Nanobody variants against a semialdehyde dehydrogenase NAD-binding domain

The target is a semialdehyde dehydrogenase NAD-binding domain-containing protein from Pseudomonadota.

Target sequence: MKTVLILGATGQVGQALLQLALQHPEISRVVAPTRRPLPPHANLDNPLVAYEALPEDATWWKADLALCGLGTTLRQAKSQAGFFRVDHDYVLAAAGLAQRAGTPAFDLVSSLGADASSRLFYLRTKGETEQALTTLGFA

Starting nanobody, numbered sequentially rather than by an antibody scheme: QLQLVESGGGLVQAGGSMRLSCAASGSLDASWSGWHRQAPGKQRELVAAILATVTSYDDSVKGRFTISRDNTKNTVYLQMNSLKVEDTAVYYCARRDLLRGGYVYWGQGTQVTVSS

Backbone model:
């Protein structure tokens, strides 16, 4: 039985990850840190956090697997810096804390919205995040 | 070992419709599935993807293609309507086990040819 950490559980991708994890017969505990409360579930542990100040001492960073749905859709070119910060900096901070706590794998779910030809800027930013996660030693 | 079997491809006239199927030979725990295509001389590109109830489409196929799945049959479908000659490609099914490190299973591909 596995404990799964889900980041970005309130976003479109994160809600899908949460639904899959809560229904999965091999998963007994889902930890989903969010800014605002999620609907309660028997298998759900929902610590409230601010992604700007992640709790470094929390024991729930240790899981069997982390799945990340963090990200925003880039709507205009002028929001590039904001998009990069939400996807890249927050994901790296969370991945680092999970790795230091002993979580063996961190999977950024980047392929759901990926269409390289029509979203080149978006995919380049997500690609940089995936490369940085590889440098941290996740599979 | 998991295998993916695509079916449903072939020749169709422009404006026509076709449904592709992708059946897994065994059960998958994760449910990310996608259809990619590769036209001659071009790179393989993601056409449509589904995770749980969330779908995503390439802009060139939005409103014409619909991805869906039947979990009881472990099968993913791509309904293609209003086909254009530009949709001619080999279509590949892909599935990803999100709980096992993101390994991607690929089908062998099925040819779709749209004639004018």
């Amino acid at each position: 039985m596995k404990t799964v950490l889900i980041l970005g559980a309130t976003g479109q991708v994160g809600q899908a990850l949460l639904q899959l994890a809560l229904q999965h017969p091999e998963i007994s505990r889902v930890v989903a840190p969010t800014r605002r409360p999620l609907p309660p579930h028997a298998n759900l542990d929902n610590p409230l956090v601010a992604y700007e100040a992640l709790p470094e001492d929390a024991t729930w960073w240790k899981a069997d697997l982390a799945l990340c749905g963090l990200g925003t859709t880039l709507r205009q070119a002028k929001s590039q810096a904001g998009f990069f910060r939400v996807d890249h900096d927050y994901v790296l901070a969370a991945a680092g804390l999970a790795q230091r706590a002993g979580t063996p794998a961190f999977d950024l779910v980047s392929s759901l919205g990926a269409d390289a030809s029509s979203r080149l800027f978006y995919l380049r930013t997500k690609g940089e995040t995936e490369q940085a996660l590889t440098t941290l030693g996740f599979a | 070992q998991l295998q993916l079997v695509e079916s449903g491809g072939g020749l169709v006239q422009a404006g026509g419709s076709m449904r592709l199927s992708c059946a897994a030979s065994g059960s998958l725990d994760a449910s990310w599935s996608g259809w990619h295509r590769q036209a001659p001389g071009k790179q393989r590109e993601l056409v449509a993807a589904i995770l749980a109830t969330v779908t995503s489409y390439d802009d060139s196929v939005k409103g014409r293609f619909t991805i869906s799945r039947d979990n009881t049959k472990n099968t993913v479908y791509l309904q293609m309507n209003s086909l254009k000659v530009e949709d001619t490609a080999v279509y590949y099914c892909a599935r990803r086990d999100l709980l096992r490190g993101g390994y991607v299973y690929w089908g062998q591909g099925t040819q779709v040819t749209v004639s004018s």

All structures and outcomes here come from computation, not from experiment.

Round 1. Q: The nanobody's I50, in CDR2, has no lasting contact with the target. Does I50W undermine what the starting design, our first reference, already does well?

A: No, its predicted binding keeps pace, and the reference stays. W50 finds no regular partner either, while the nanobody shifts and its V54 leaves target A16. The extra bulk apparently has nothing useful to press against.

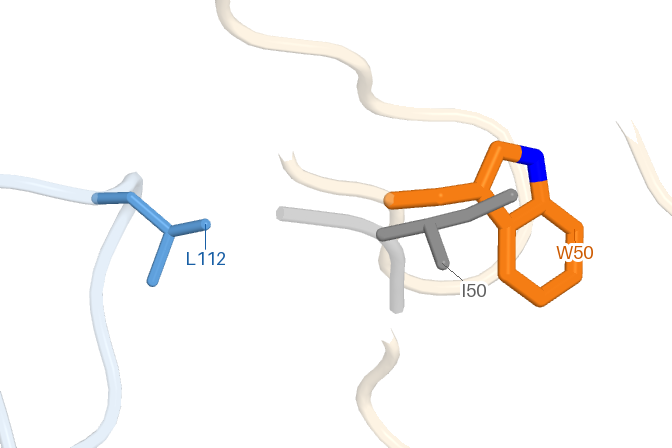
I50W is shown with target L112, with the old side chain gray, the new one orange and the target blue. Throughout, dashed lines are the polar contacts of just the one model drawn; the text goes by what most predictions agree on, which may be fewer bonds.

Round 2. Q: In CDR3, R96 forms a salt bridge with target D107, and L99 rests against target H24 and I27. What is the expected affinity change for R96Y with L99T?

A: A large decrease, so both swaps are dropped. The variant cannot be placed reliably on the target. Losing a charge pair and shrinking a nonpolar side chain could each hurt, but their effects cannot be separated here.

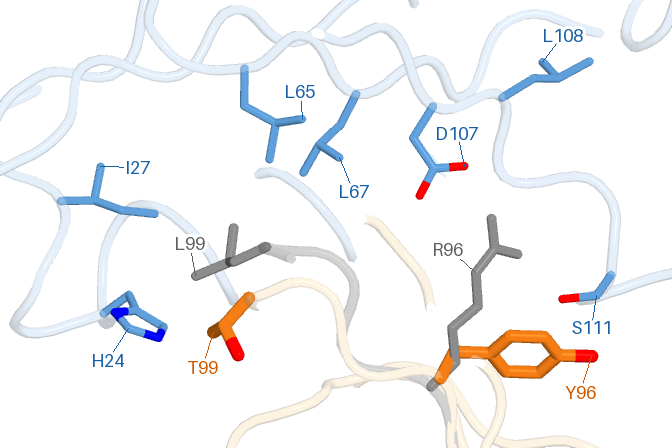
R96Y and L99T are laid onto the earlier pose, with target H24, I27 and D107.

Round 3. Q: A30, in CDR1, makes no consistent contact with the target. If A30L were the only difference from the reference, would binding remain the same?

A: No, it is predicted to increase greatly, and this variant becomes the reference. L30 reaches target L20, on a helix, and L67, on a strand. As the nanobody shifts, its L99 gains target K2 and E26, and its V54 loses target A16. Leucine probably covers a hydrophobic patch that alanine is too short to reach.

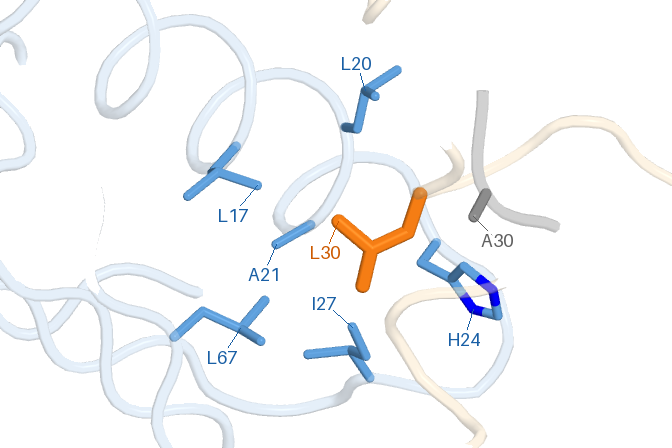
A30L is shown with target L17, L20, H24 and L67.

Round 4. Q: D29 in CDR1 lies against target H24, while S56 in CDR2 touches target L112 and hydrogen-bonds to its backbone. Does D29S with S56D weaken or strengthen the grip?

A: It strengthens the modelled grip, and both swaps enter the reference. S29 only grazes target L20 and H24, and D56 touches L112 without the hydrogen bond. In a shifted pose, nanobody W32 meets target S110 and hydrogen-bonds to its backbone, and framework L46 reaches target L112. The benefit may come from this reseating, though neither swap can be credited alone.

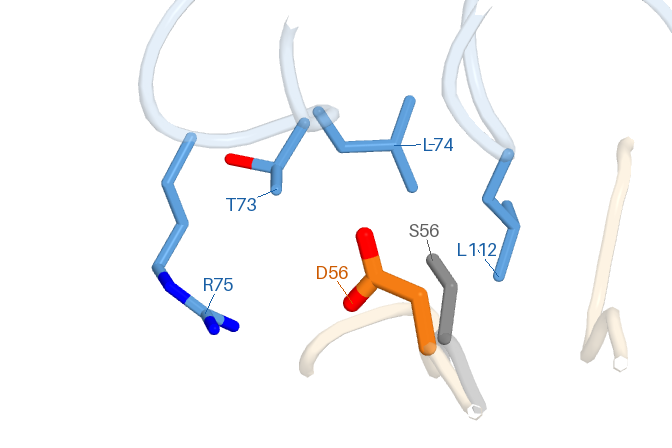
S56D is shown with target T73, R75 and L112, the old binder laid onto the new pose.

Round 5. Q: L51 in CDR2 sits against the target helix at A16, L17 and L20, and nanobody R96 pairs with target D107. What is the verdict on L51Y with R96S: tighter, looser or the same binding?

A: Far looser in the prediction, so the reference stands. No trustworthy arrangement of the complex emerges. Tyrosine may crowd the helix and serine cannot form the salt bridge, so either or both could be responsible.

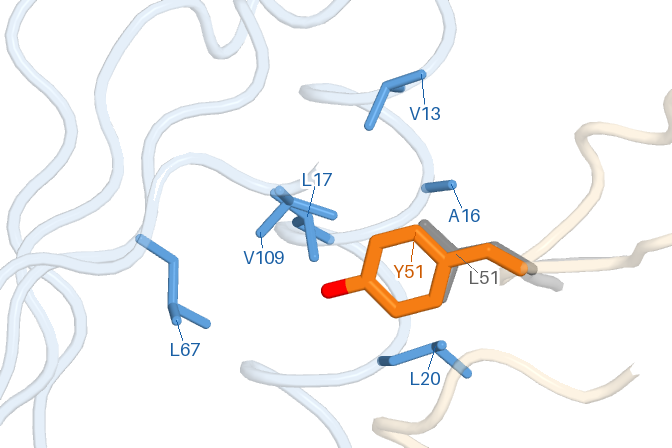
L51Y is laid onto the earlier pose, with target A16, L17 and L20.

Round 6. Q: Nanobody D56 touches target L112, while V104 in CDR3 has no regular partner. True or false: a variant with D56R and V104H binds about as well as the reference?

A: True, as computed, and neither swap is kept. R56 hydrogen-bonds to target Q12, and H104 remains unengaged. Nanobody W32 leaves target S110 and bonds to the backbone of target V109 instead. The exchanged contacts may balance out, which suggests that position 56 does not need a negative charge.

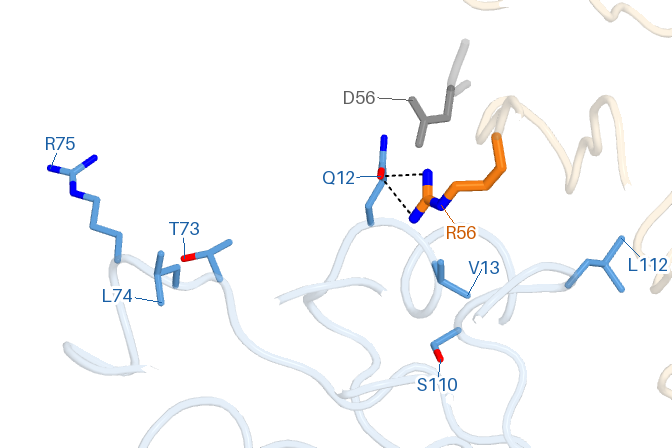
D56R is shown with target Q12, S110 and L112.

Round 7. Q: G101, in CDR3, has no stable hold on the target. Does G101Q undermine what the reference does well?

A: No, predicted binding stays about level, and the reference is unchanged. Q101 brushes target A105 and D107, while nanobody W32 loses its contact and hydrogen bond with target S110. Glutamine seems to be tolerated here without adding much.

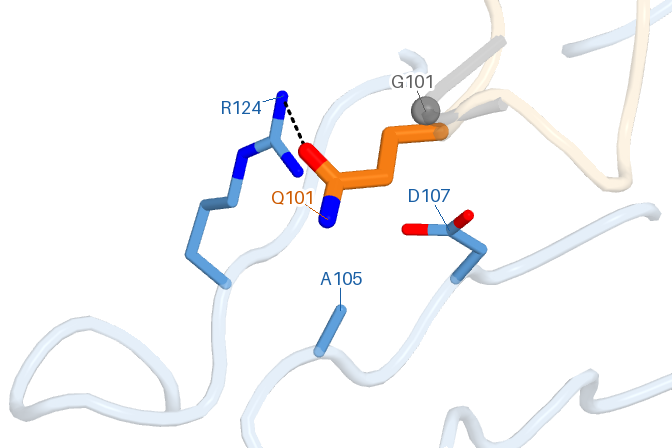
G101Q is shown with target A105, D107 and R124.

Round 8. Q: W32 in CDR1 lies along target V109, S110 and S111, with a hydrogen bond to the S110 backbone, and nanobody D56 touches target L112. What is the expected affinity change for W32I with D56F?

A: An increase, and both swaps join the reference. The pose adjusts, with I32 against target L112 and F56 against L112 and G113, while nanobody L46 lets go of L112. Surrounding this loop leucine with nonpolar side chains plausibly outweighs the lost hydrogen bond, but each swap's share is unknown.

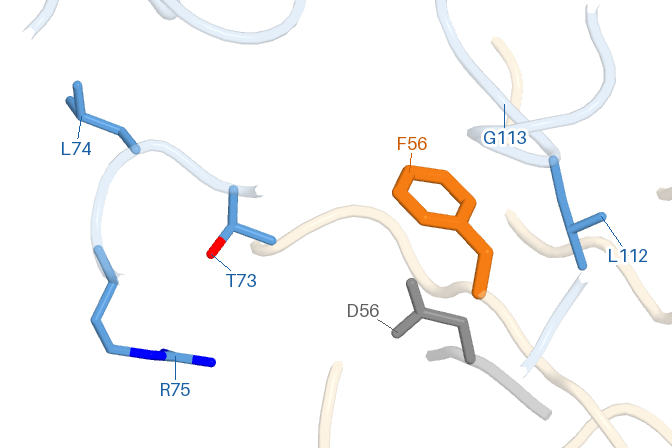
D56F is shown with target L74, L112 and G113.

Round 9. Q: Nanobody L51 now contacts target A16, L17, L20 and L112. If L51V were the only difference from the reference, would binding remain the same?

A: No, it is predicted to decrease, so L51 stays. V51 only skims the three helix residues, and the shifted nanobody's F56 trades target G113 for V13. Valine is still hydrophobic but one carbon shorter, so reach appears to matter here.

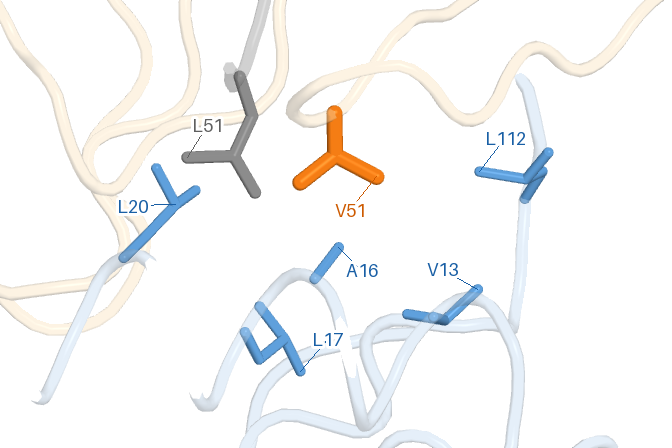
L51V is shown with target A16, L17, L20 and L112.

Round 10. Q: Nanobody L30 nestles against target L20 and L67. Does L30D weaken or strengthen the grip?

A: It greatly weakens the predicted grip and is discarded. D30 touches target H24 instead. The nanobody moves, its L98 exchanging target V109 for L20 and A21, and its F56 exchanging target G113 for V13. Burying a carboxylate among leucines is costly, which likely explains why aspartate leaves the patch.

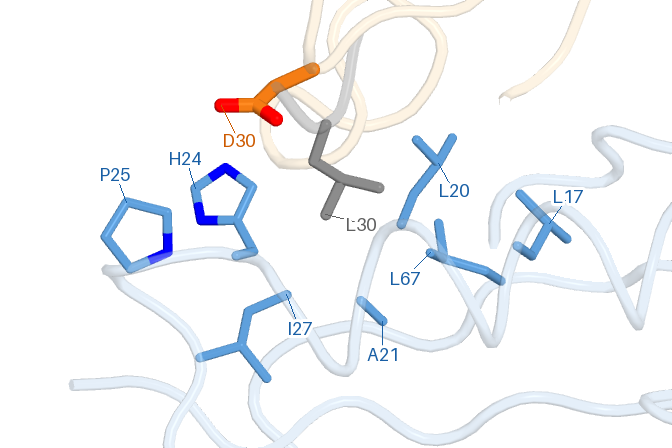
L30D is shown with target L20, H24 and L67.

Round 11. Q: In CDR3, L98 contacts target L67 and V109, and L99 contacts target K2, H24, E26 and I27. What is the verdict on L98M with L99S: tighter, looser or the same?

A: Much looser, as modelled, and both leucines stay. M98 keeps the old partners and adds target L17 and D107, hydrogen-bonding to the latter through its own backbone. S99 touches only target L65. The shifted pose also brings hydrogen bonds from nanobody S29 and G102 to target H24 and D107, respectively. These additions may fail to replace L99's nonpolar surface, although methionine could share the blame.

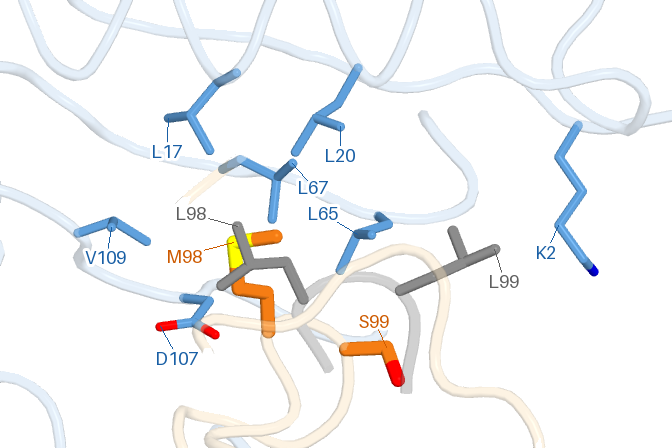
L98M and L99S are shown with target K2, L65, L67, D107 and V109.

Round 12. Q: Nanobody R96 holds its salt bridge to target D107, and L98 leans on target L67 and V109. True or false: a variant with R96I and L98W binds about as well as the reference?

A: False; it is predicted to bind far worse and is set aside. I96 has no persistent partner, though W98 touches target L17, L67, D107 and V109 and hydrogen-bonds to D107. The nanobody shifts, pulling its I32 and F56 off the target's L112 loop. Losing both that loop and the salt bridge probably costs more than tryptophan returns.

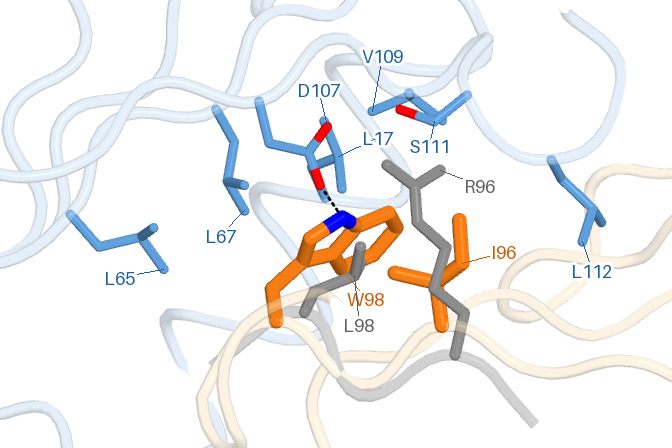
R96I and L98W are shown with target L67, D107, V109 and L112.

Round 13. Q: In CDR3, L98 meets target L67 and V109, while G102 just grazes target D107. Does L98Y with G102K undermine what the reference does well?

A: Yes, it undermines predicted binding, and neither swap is kept. Y98 retains both partners, and K102 forms a salt bridge with target D107. In the altered pose, nanobody H36 reaches target L112, but F56 loses target L112 and G113, and L99 loses target K2. The new charge pair seemingly does not repay the disturbed packing.

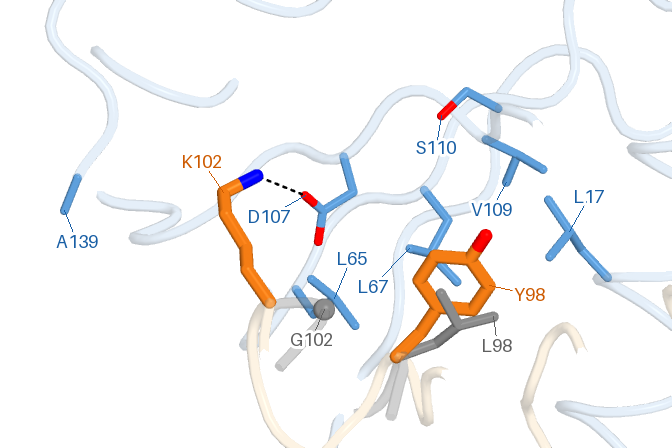
L98Y and G102K are shown with target L67, D107 and V109.

Round 14. Q: In CDR1, S29 lightly brushes target L20 and H24, and L30 sits against target L20 and L67. What is the expected affinity change for S29P with L30F?

A: None to speak of, so the reference holds. P29 remains at the margin, while F30 spreads over target L17, L20, A21, H24, I27 and L67. The backbone of nanobody G101 gains a hydrogen bond to target Y122, but nanobody L98 loses target L67 and V109. The ring's wider coverage may be offset by that loss.

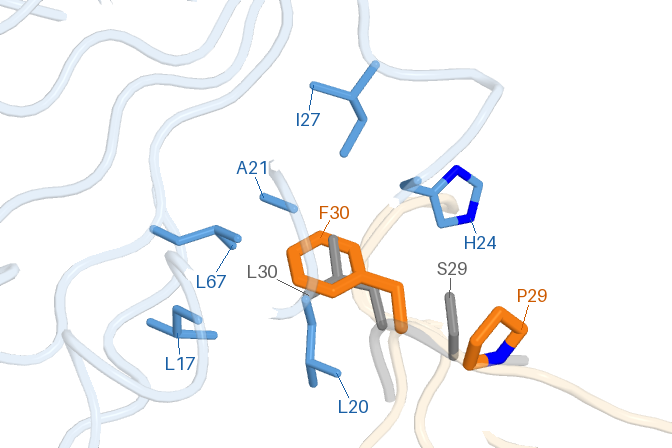
S29P and L30F are shown with target L20, H24, I27 and L67.

Round 15. Q: In CDR2, L51 touches target A16, L17, L20 and L112, and V54 touches target Q12 and L112. If L51N and V54L were the only differences from the reference, would binding remain the same?

A: No, it is expected to fall sharply, and the pair is dropped. The modelled placement is too uncertain to read contacts from. A polar asparagine facing the nonpolar helix is a likely cause, but V54L may contribute.

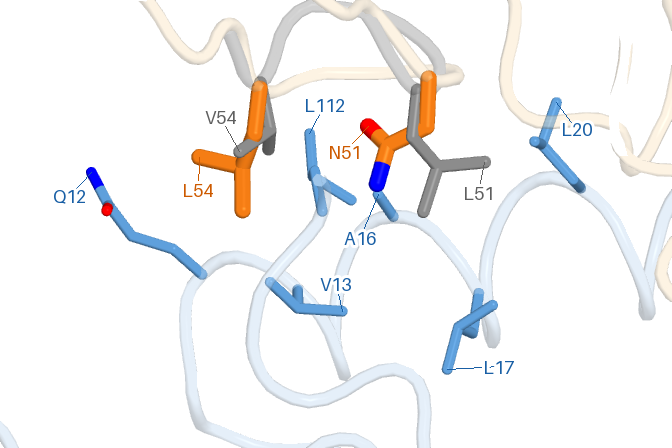
L51N and V54L are laid onto the earlier pose, with target Q12, A16, L20 and L112.

Round 16. Q: Nanobody L30 contacts target L20 and L67, and A52 in CDR2 also meets target L20. Does L30W with A52L weaken or strengthen the grip?

A: It weakens the computed grip severely, so neither swap is adopted. W30 covers target L20, A21, H24, I27 and L67, and L52 lies against target A16 and Q19. Nanobody L98 loses target L67, and L99 loses target E26. The larger side chains may together overfill the space around the helix, though the contacts alone do not explain so large a drop.

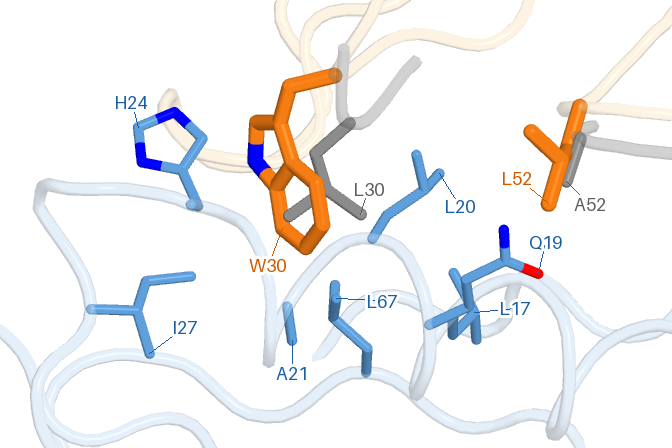
L30W and A52L are shown with target Q19, L20, H24 and L67.

The best design overall is the reference from round 8, which carries D29S, A30L, W32I and S56F and is predicted to bind far better than the start.

Final sequence: QLQLVESGGGLVQAGGSMRLSCAASGSLSLSISGWHRQAPGKQRELVAAILATVTFYDDSVKGRFTISRDNTKNTVYLQMNSLKVEDTAVYYCARRDLLRGGYVYWGQGTQVTVSS

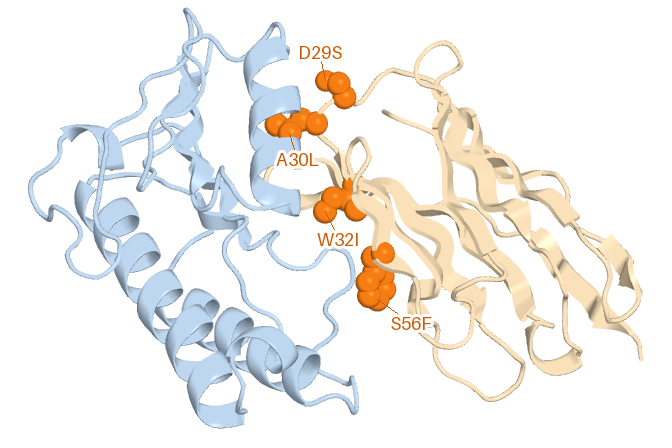
The whole final complex is shown with the target pale blue, the nanobody pale orange and the side chains that differ from the start as orange spheres.

Against this target, the predictions favor a mostly hydrophobic surface with well-matched side chain sizes. The clearest evidence, from single swaps, supports leucine at nanobody position 30, against target L20 and L67, and at position 51, against target A16, L17 and L20. Paired swaps support nonpolar I32 and F56 around target L112, leucines at 98 and 99 against target L67, V109 and the H24 to I27 loop, and a positive R96 facing target D107.

The predictions disfavor shorter or polar side chains at 30 and 51, combinations that remove R96 or L99, and enlarging 30 and 52 together. Extra hydrogen bonds, salt bridges or aromatic contacts bring no expected gain when they come at the expense of the packing made by the nanobody's F56, L98 or L99.